Student: A lone tryptophan sits on a strand of our target, a cyanobacterial NfeD family protein. How does a nanobody fare against the surface around it?

Target: MSLTIFPNKIEIFHIAGIGKVSKTISAQHIGQVRFQATYWRARLHQTKSCTQILPGHEIRVIGREGLTLLVMPLAK

Starting nanobody: QVQLQESGGGVVGPGGSLRLACAFSGRIDSIDTSAWFRQTPGEERDFVAAIHAKNGRTSYGDFVEGRFTITRDNAKNTVNLQMNFLKPEDTADYYCAAIPRSESGPFKIYWGQGTQVTVSS

Predicted structure:
Amino acid sequence: MSLTIFPNKIEIFHIAGIGKVSKTISAQHIGQVRFQATYWRARLHQTKSCTQILPGHEIRVIGREGLTLLVMPLAK
Amino acid sequence: QVQLQESGGGVVGPGGSLRLACAFSGRIDSIDTSAWFRQTPGEERDFVAAIHAKNGRTSYGDFVEGRFTITRDNAKNTVNLQMNFLKPEDTADYYCAAIPRSESGPFKIYWGQGTQVTVSS
Repeated sequence: MSLTIFPNKIEIFHIAGIGKVSKTISAQHIGQVRFQATYWRARLHQTKSCTQILPGHEIRVIGREGLTLLVMPLAK
Repeated sequence: QVQLQESGGGVVGPGGSLRLACAFSGRIDSIDTSAWFRQTPGEERDFVAAIHAKNGRTSYGDFVEGRFTITRDNAKNTVNLQMNFLKPEDTADYYCAAIPRSESGPFKIYWGQGTQVTVSS
């Protein structure tokens, strides 16, 4: 039996989805998003350090790290 | 395709314990992450626990508060959820989930059929 350490891989989805924030997500805090009828842990991906998204707002679900979804503000 | 079958649900008193199991079959070599979710009537599914297939890292929903432990048994191709110090609010249908590597397709998750856990006095 050998010990092997594999880091979590970030997977970026080919097609981003739309989720709705259920617990505040900020650059410093993992929050929660509702996506595909399920509540997921969610963190901001490559966003400004001052970004904060409150519950009720829609966001882009662009990928995952394990089962933490990677999210970004909706583009305009 | 991956097939998932949950077992181990039941009725238990507050403070009790249960051990849920999820057996995988089919094309299981493509699974990146395995997980448990739960759902109460009228609500969306909520994240309980996850374990990464290769590195074994785990994560838990906030409500777990150290009471549950997810483990993987590679020999049996199962993922287990040890649930301790159960509370009435833990009453739910518990679903096993498998997430394949999604390098080029849309995000996809395979669900089991669910197993009921009831915590009541």

Tutor: The structures and binding effects here are all predicted, not measured. Numbering runs sequentially along each chain, not by an antibody scheme. The starting nanobody has no reliable pose.

Student: The first trial swaps S to G at position 102, in CDR3. What is the consequence?

Tutor: Predicted binding is about the same. Removing the side chain leaves the pose uncertain.

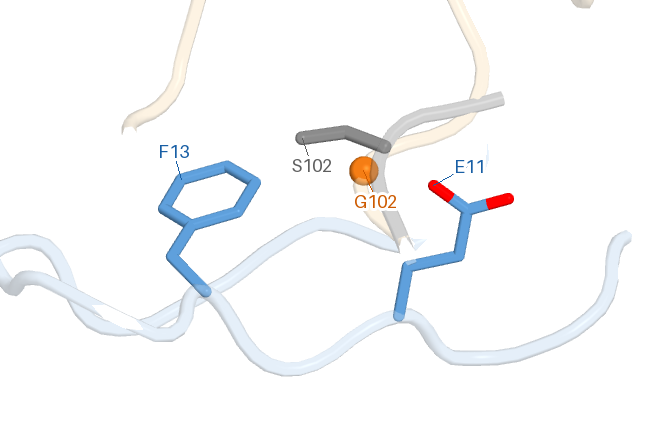
S to G at position 102 near target E11 and F13, with the old side chain gray, the new one orange and target residues blue. Dashes in these pictures mark polar contacts in a single prediction; some don't hold up in repeat predictions, and the text doesn't count them.

Student: Where does R to F at position 57, in CDR2, land?

Tutor: On par with the start in the predictions. Trading charge for an aromatic ring settles no pose.

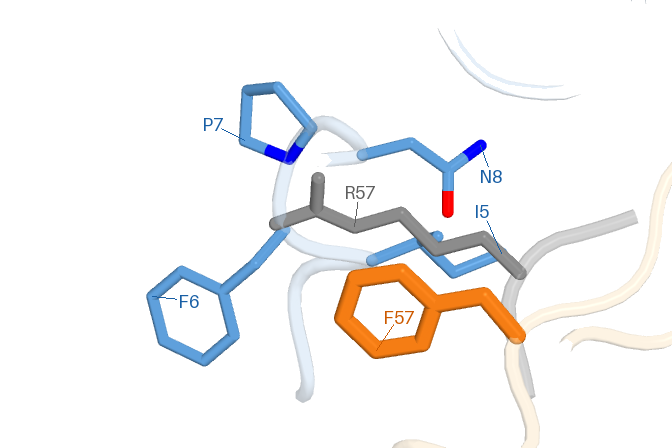
R to F at position 57, near target F6, P7 and N8.

Student: My colleague asks about K to I at position 54, also in CDR2. Your opinion?

Tutor: Predicted binding is comparable, with no dependable contacts to interpret.

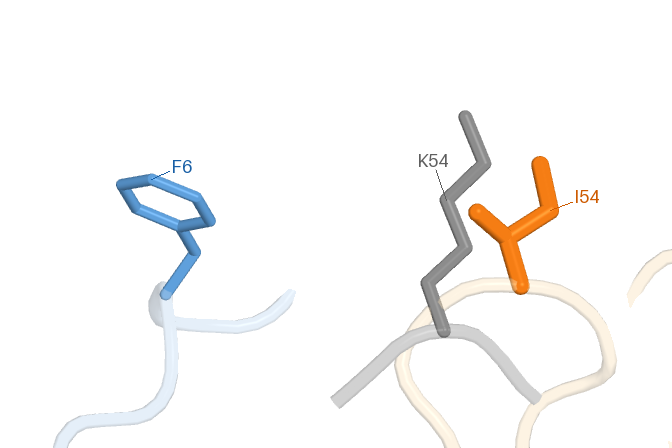
K to I at position 54, near target F6.

Student: How does that swap plus S to N at position 102 affect the bound state?

Tutor: It is essentially unaltered in the model, and still poorly defined. We keep the starting sequence.

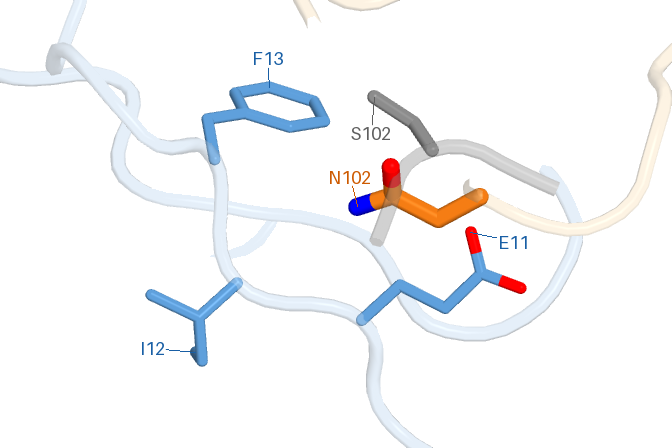
S to N at position 102, near target E11, I12 and F13.

Student: What would you expect from T to Y at position 33, in CDR1?

Tutor: Expect stronger binding. A credible pose appears, with the tyrosine against target loop residues G66 and L67. Its ring probably covers nonpolar surface that threonine cannot reach. This becomes the running best.

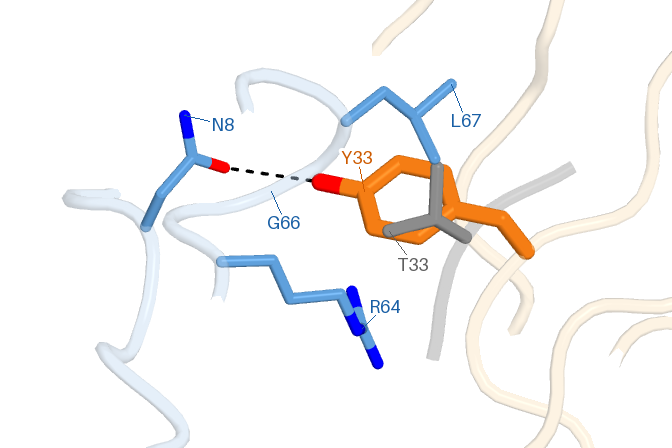
T to Y at position 33, near target G66 and L67.

Student: Summarise N to R at position 55 with I to R at position 99.

Tutor: Reduced predicted binding, and the pose becomes unreliable. Binder N55 has no stable contact to lose, but I99, in CDR3, rests on target L67. A charge probably suits that greasy spot poorly, though the swaps are not separated.

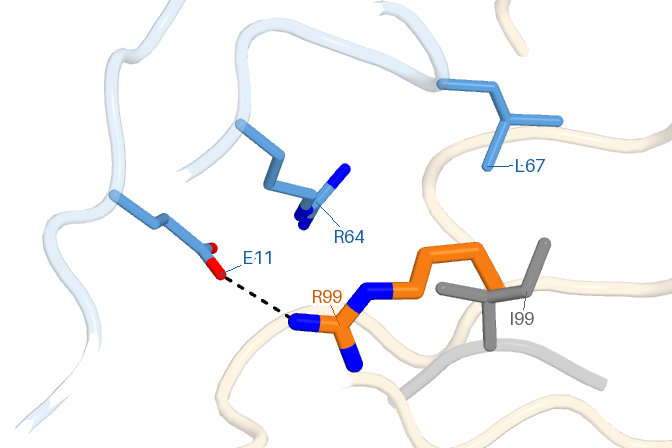
I to R at position 99, near target R64 and L67.

Student: Where does R to T at position 57 with F to Y at position 107 land?

Tutor: Below the running best, with no trustworthy predicted pose. Binder R57 hydrogen-bonds to target N8 and the F6 backbone, while binder F107 lies against target F13, F35, W40 and R64. Threonine may be too short, or the added hydroxyl awkward among those rings.

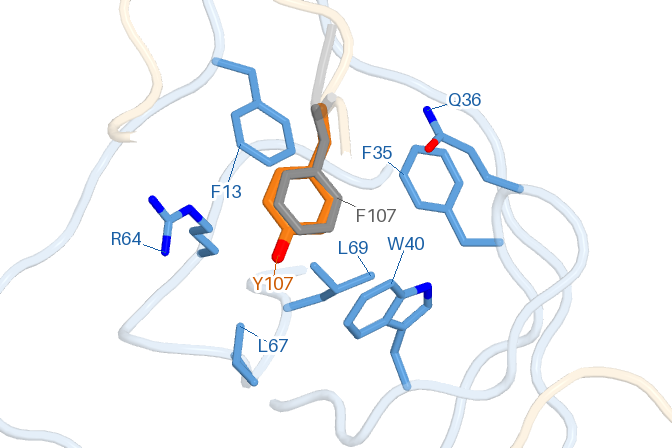
F to Y at position 107, near target F13, F35, W40 and R64.

Student: My colleague asks about P to Y at position 100 with S to G at position 104. Stronger or weaker?

Tutor: Stronger, the model says, so both carry forward. Position 100 loses its backbone hydrogen bond to target R64, and the tyrosine finds no lasting partner. However, G104 pairs backbone to backbone with target H14, where serine had no steady contact. Glycine's flexibility may allow that, but neither swap is tested alone. Binder R101 also gains a salt bridge to target E11.

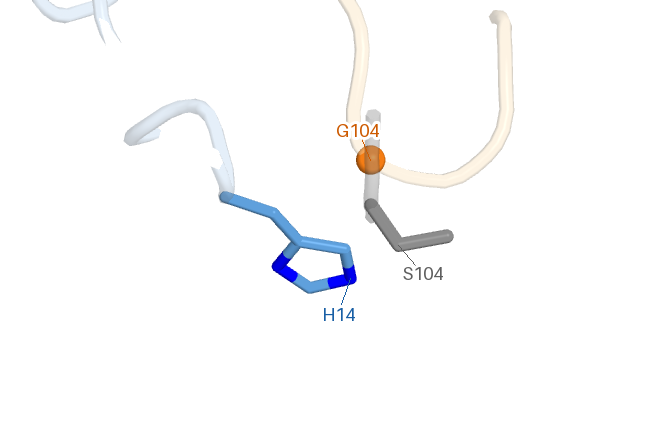
S to G at position 104, near target H14.

Student: Characterise three swaps together: E to R at position 103, F to P at position 107 and I to P at position 109.

Tutor: The modelled bound state is greatly stabilised, making this the running best. Binder P107 keeps the phenylalanine's contacts with target W40, R64 and L69 and adds L67. Binder P109 touches W40 as isoleucine did, and R103 only grazes target H14. Framework F47 gains a backbone bond to target Y39, while binder R101 loses both its salt bridge and its unfavourable proximity to R64. The prolines may stiffen CDR3 in a fitting shape, though the credit belongs to the trio.

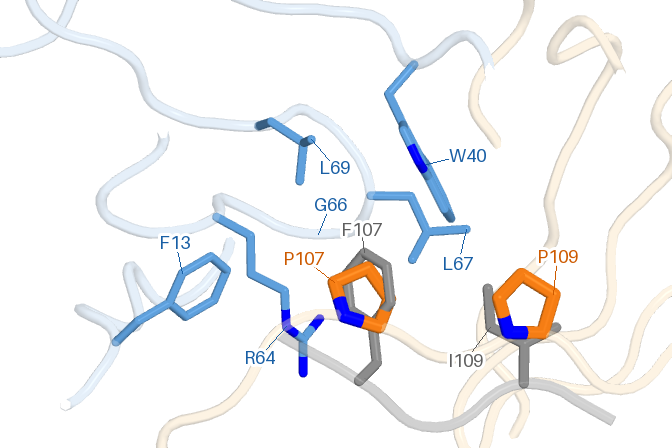
F to P at position 107 and I to P at position 109, near target W40, R64, L67 and L69.

Student: What would you expect from A to S at position 35 with R to Q at position 57?

Tutor: Expect weaker binding. Position 35 loses a faint touch on target L67. Glutamine merely brushes target F6 and N8, whereas arginine hydrogen-bonds to N8 and the backbone of F6 and P7. Losing those bonds is a plausible cost.

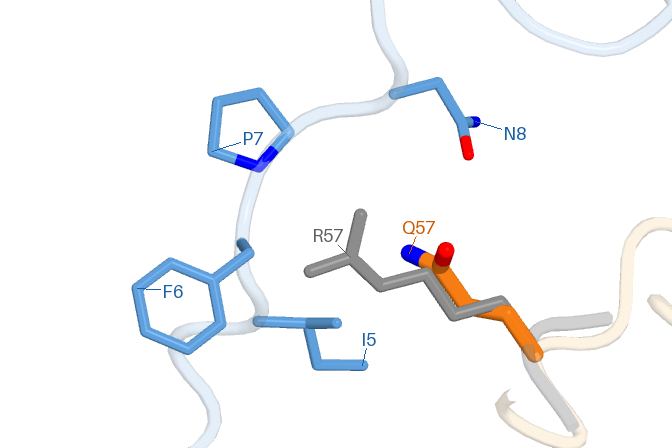
R to Q at position 57, near target F6, P7 and N8.

Student: Summarise G to Y at position 105 with P to Y at position 107.

Tutor: Greatly reduced predicted binding. Binder Y105 loses glycine's light touch on target F13. Binder Y107 reaches target F13, F35 and Q36 but leaves L67, and the framework loses hydrogen bonds to target Y39 and Q32. The added bulk may shift the whole nanobody.

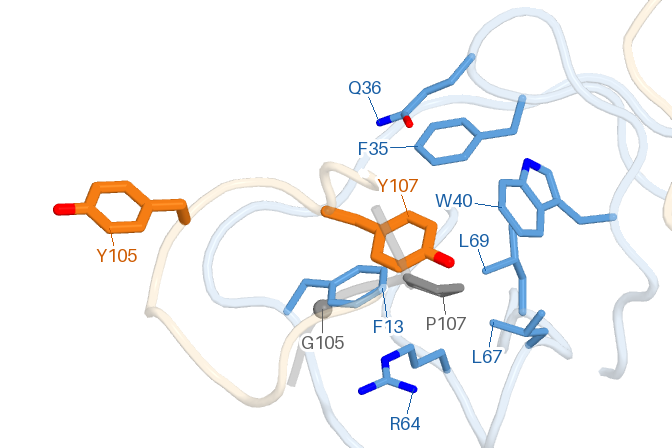
P to Y at position 107 and G to Y at position 105 near target F13, F35 and W40, with the old binder laid onto the new pose.

Student: Where does Y to D at position 33 with R to E at position 57 land?

Tutor: Far below the running best in the predictions. Binder D33 forms a salt bridge with target R64 and still touches L67, but leaves G66. Binder E57 bonds only to the target N8 backbone. The new charge pair apparently cannot repay the lost ring and arginine bonds.

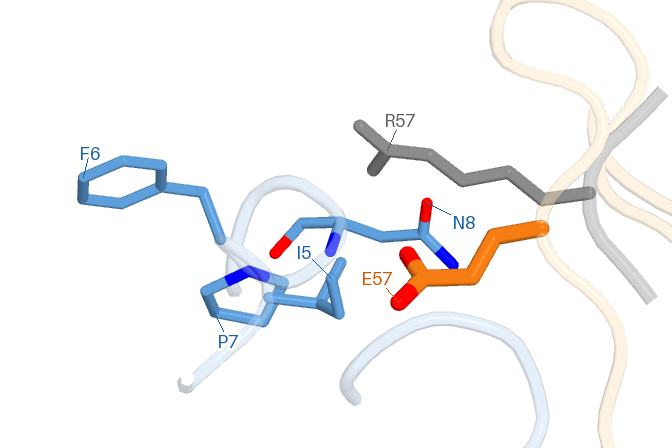
R to E at position 57, near target F6, P7 and N8.

Student: My colleague asks about R to N at position 57 with R to M at position 103. Your view?

Tutor: Predicted binding is comparable, so the running best stands. Asparagine keeps hydrogen bonds to target F6 and N8, and methionine skims target H14 as arginine does. This suggests those bonds matter more than positive charge.

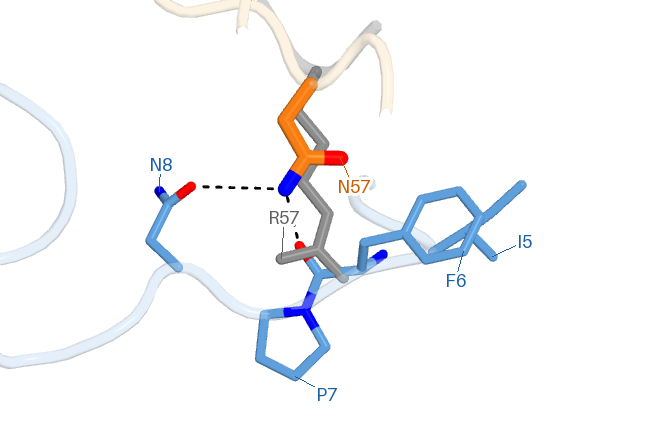
R to N at position 57, near target F6 and N8.

Student: How does G to Q at position 104 affect the bound state?

Tutor: It is destabilised in the model. The backbone bond to target H14 disappears, leaving glancing contact with H14 and I15. This lone swap suggests a side chain hinders the loop's close approach.

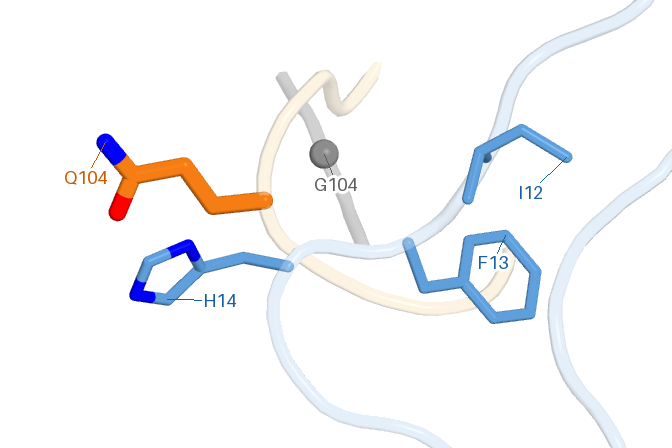
G to Q at position 104, near target F13 and H14.

Student: What would you expect from R to F at position 57 with G to F at position 104?

Tutor: Expect much weaker binding. Binder F57 leans on target P7 and N8, but its ring cannot replace arginine's hydrogen bonds. Binder F104 rests on target H14, and its backbone bond moves from H14 to I15. Either change could be costly.

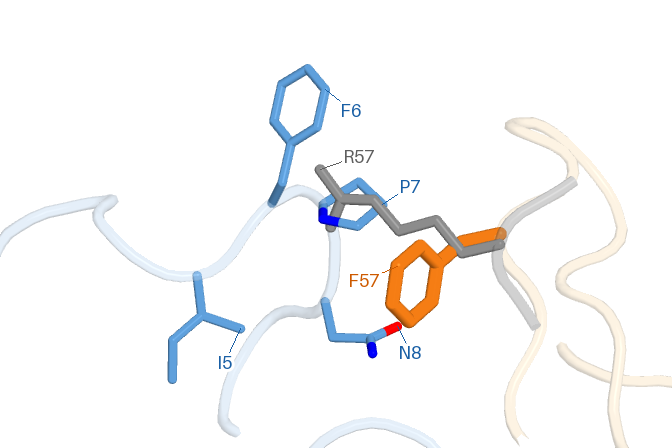
R to F at position 57, near target P7 and N8.

Student: Summarise R to L at position 101 with G to Y at position 105.

Tutor: Enhanced predicted binding, and both carry forward. Leucine nestles against target R64, where arginine had no steady partner, plausibly using R64's hydrocarbon stretch without repelling its charge. Binder Y105 lies on target H14, and G104 adds a backbone bond to target E11. Binder D32's salt bridge to R64 and P109's contact with W40 are lost. Since Y105 also appears in the earlier setback, its value may depend on its companions, including P107.

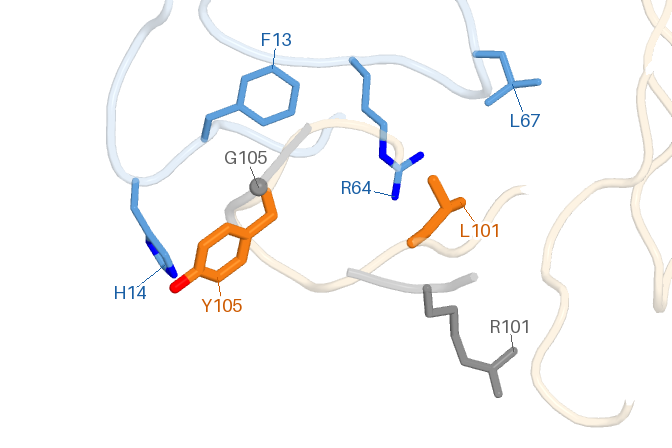
G to Y at position 105 and R to L at position 101, near target H14 and R64.

Student: Where does G to V at position 104 with P to L at position 107 land?

Tutor: Below the running best, as computed. Valine loses the backbone bonds to target E11 and H14, and binder Y105 slips off H14. Leucine keeps target W40 and L67 but loses R64 and L69. A new salt bridge from binder R103 to E11 apparently cannot compensate.

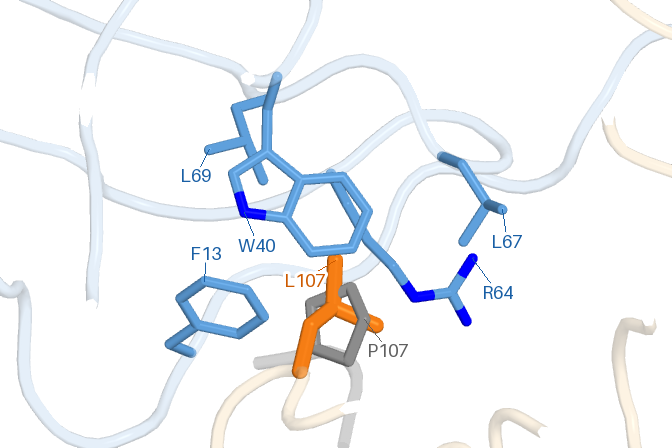
P to L at position 107, near target W40, R64, L67 and L69.

Student: My colleague asks about L to W at position 101 with G to K at position 104. Stronger or weaker?

Tutor: Far weaker, by prediction. Position 101 trades target R64 for E11. Lysine makes backbone bonds to target H14 and I15 but loses E11, while binder Y105 leaves H14 and P107 leaves W40 and L67. The larger residues seem to displace CDR3.

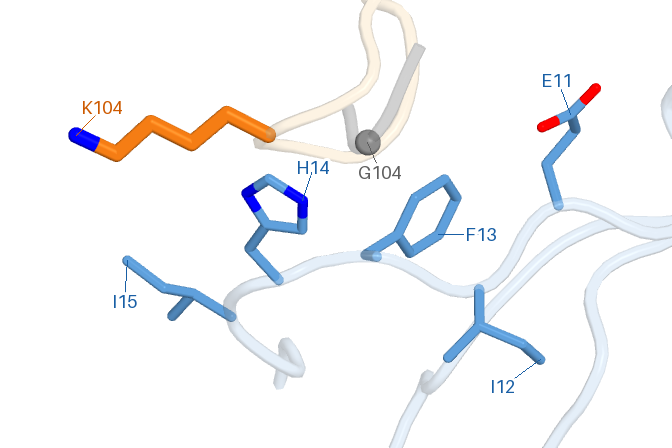
G to K at position 104, near target E11, H14 and I15.

Student: Which design is best overall?

Tutor: The one that introduces L101 and Y105, and retains Y33, Y100, R103, G104, P107 and P109. It has a confident pose and is predicted to bind far better than the start.

Final nanobody: QVQLQESGGGVVGPGGSLRLACAFSGRIDSIDYSAWFRQTPGEERDFVAAIHAKNGRTSYGDFVEGRFTITRDNAKNTVNLQMNFLKPEDTADYYCAAIYLSRGYPPKPYWGQGTQVTVSS

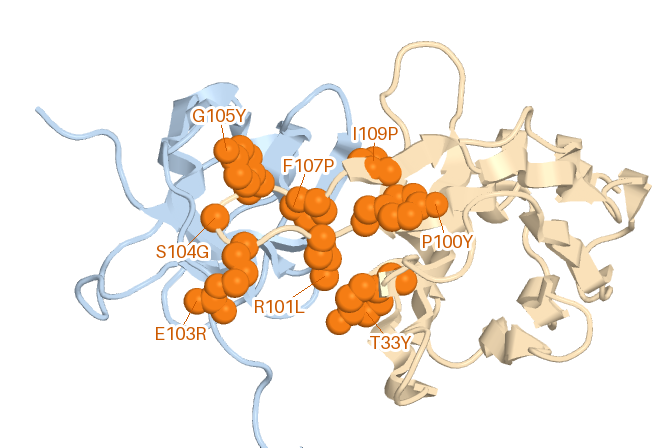
The final complex, with the target pale blue, the binder pale orange and side chains that differ from the start as orange spheres.

Student: So what does this target want?

Tutor: The predictions favor nonpolar cover around target W40, R64, G66, L67 and L69: a ring at binder position 33, aliphatic residues at 99 and 101, and a compact proline at 107. Binder P106 meets target F13 and F35. They favor glycine at 104, bonding through its backbone to target E11 and H14, with Y105 alongside. Position 57 suits arginine, or apparently asparagine, for hydrogen bonds to target F6 and N8.

The framework contributes too, though no trial varies it. Binder R45 and F47 make backbone bonds to target Y39, while binder E44 and D62 form salt bridges with target R34 and R41, respectively.

The predictions argue against a side chain at 104 and, less certainly because those swaps come in pairs, against bulk at 107, charge at 33 or 99, and losing the hydrogen bonds at 57.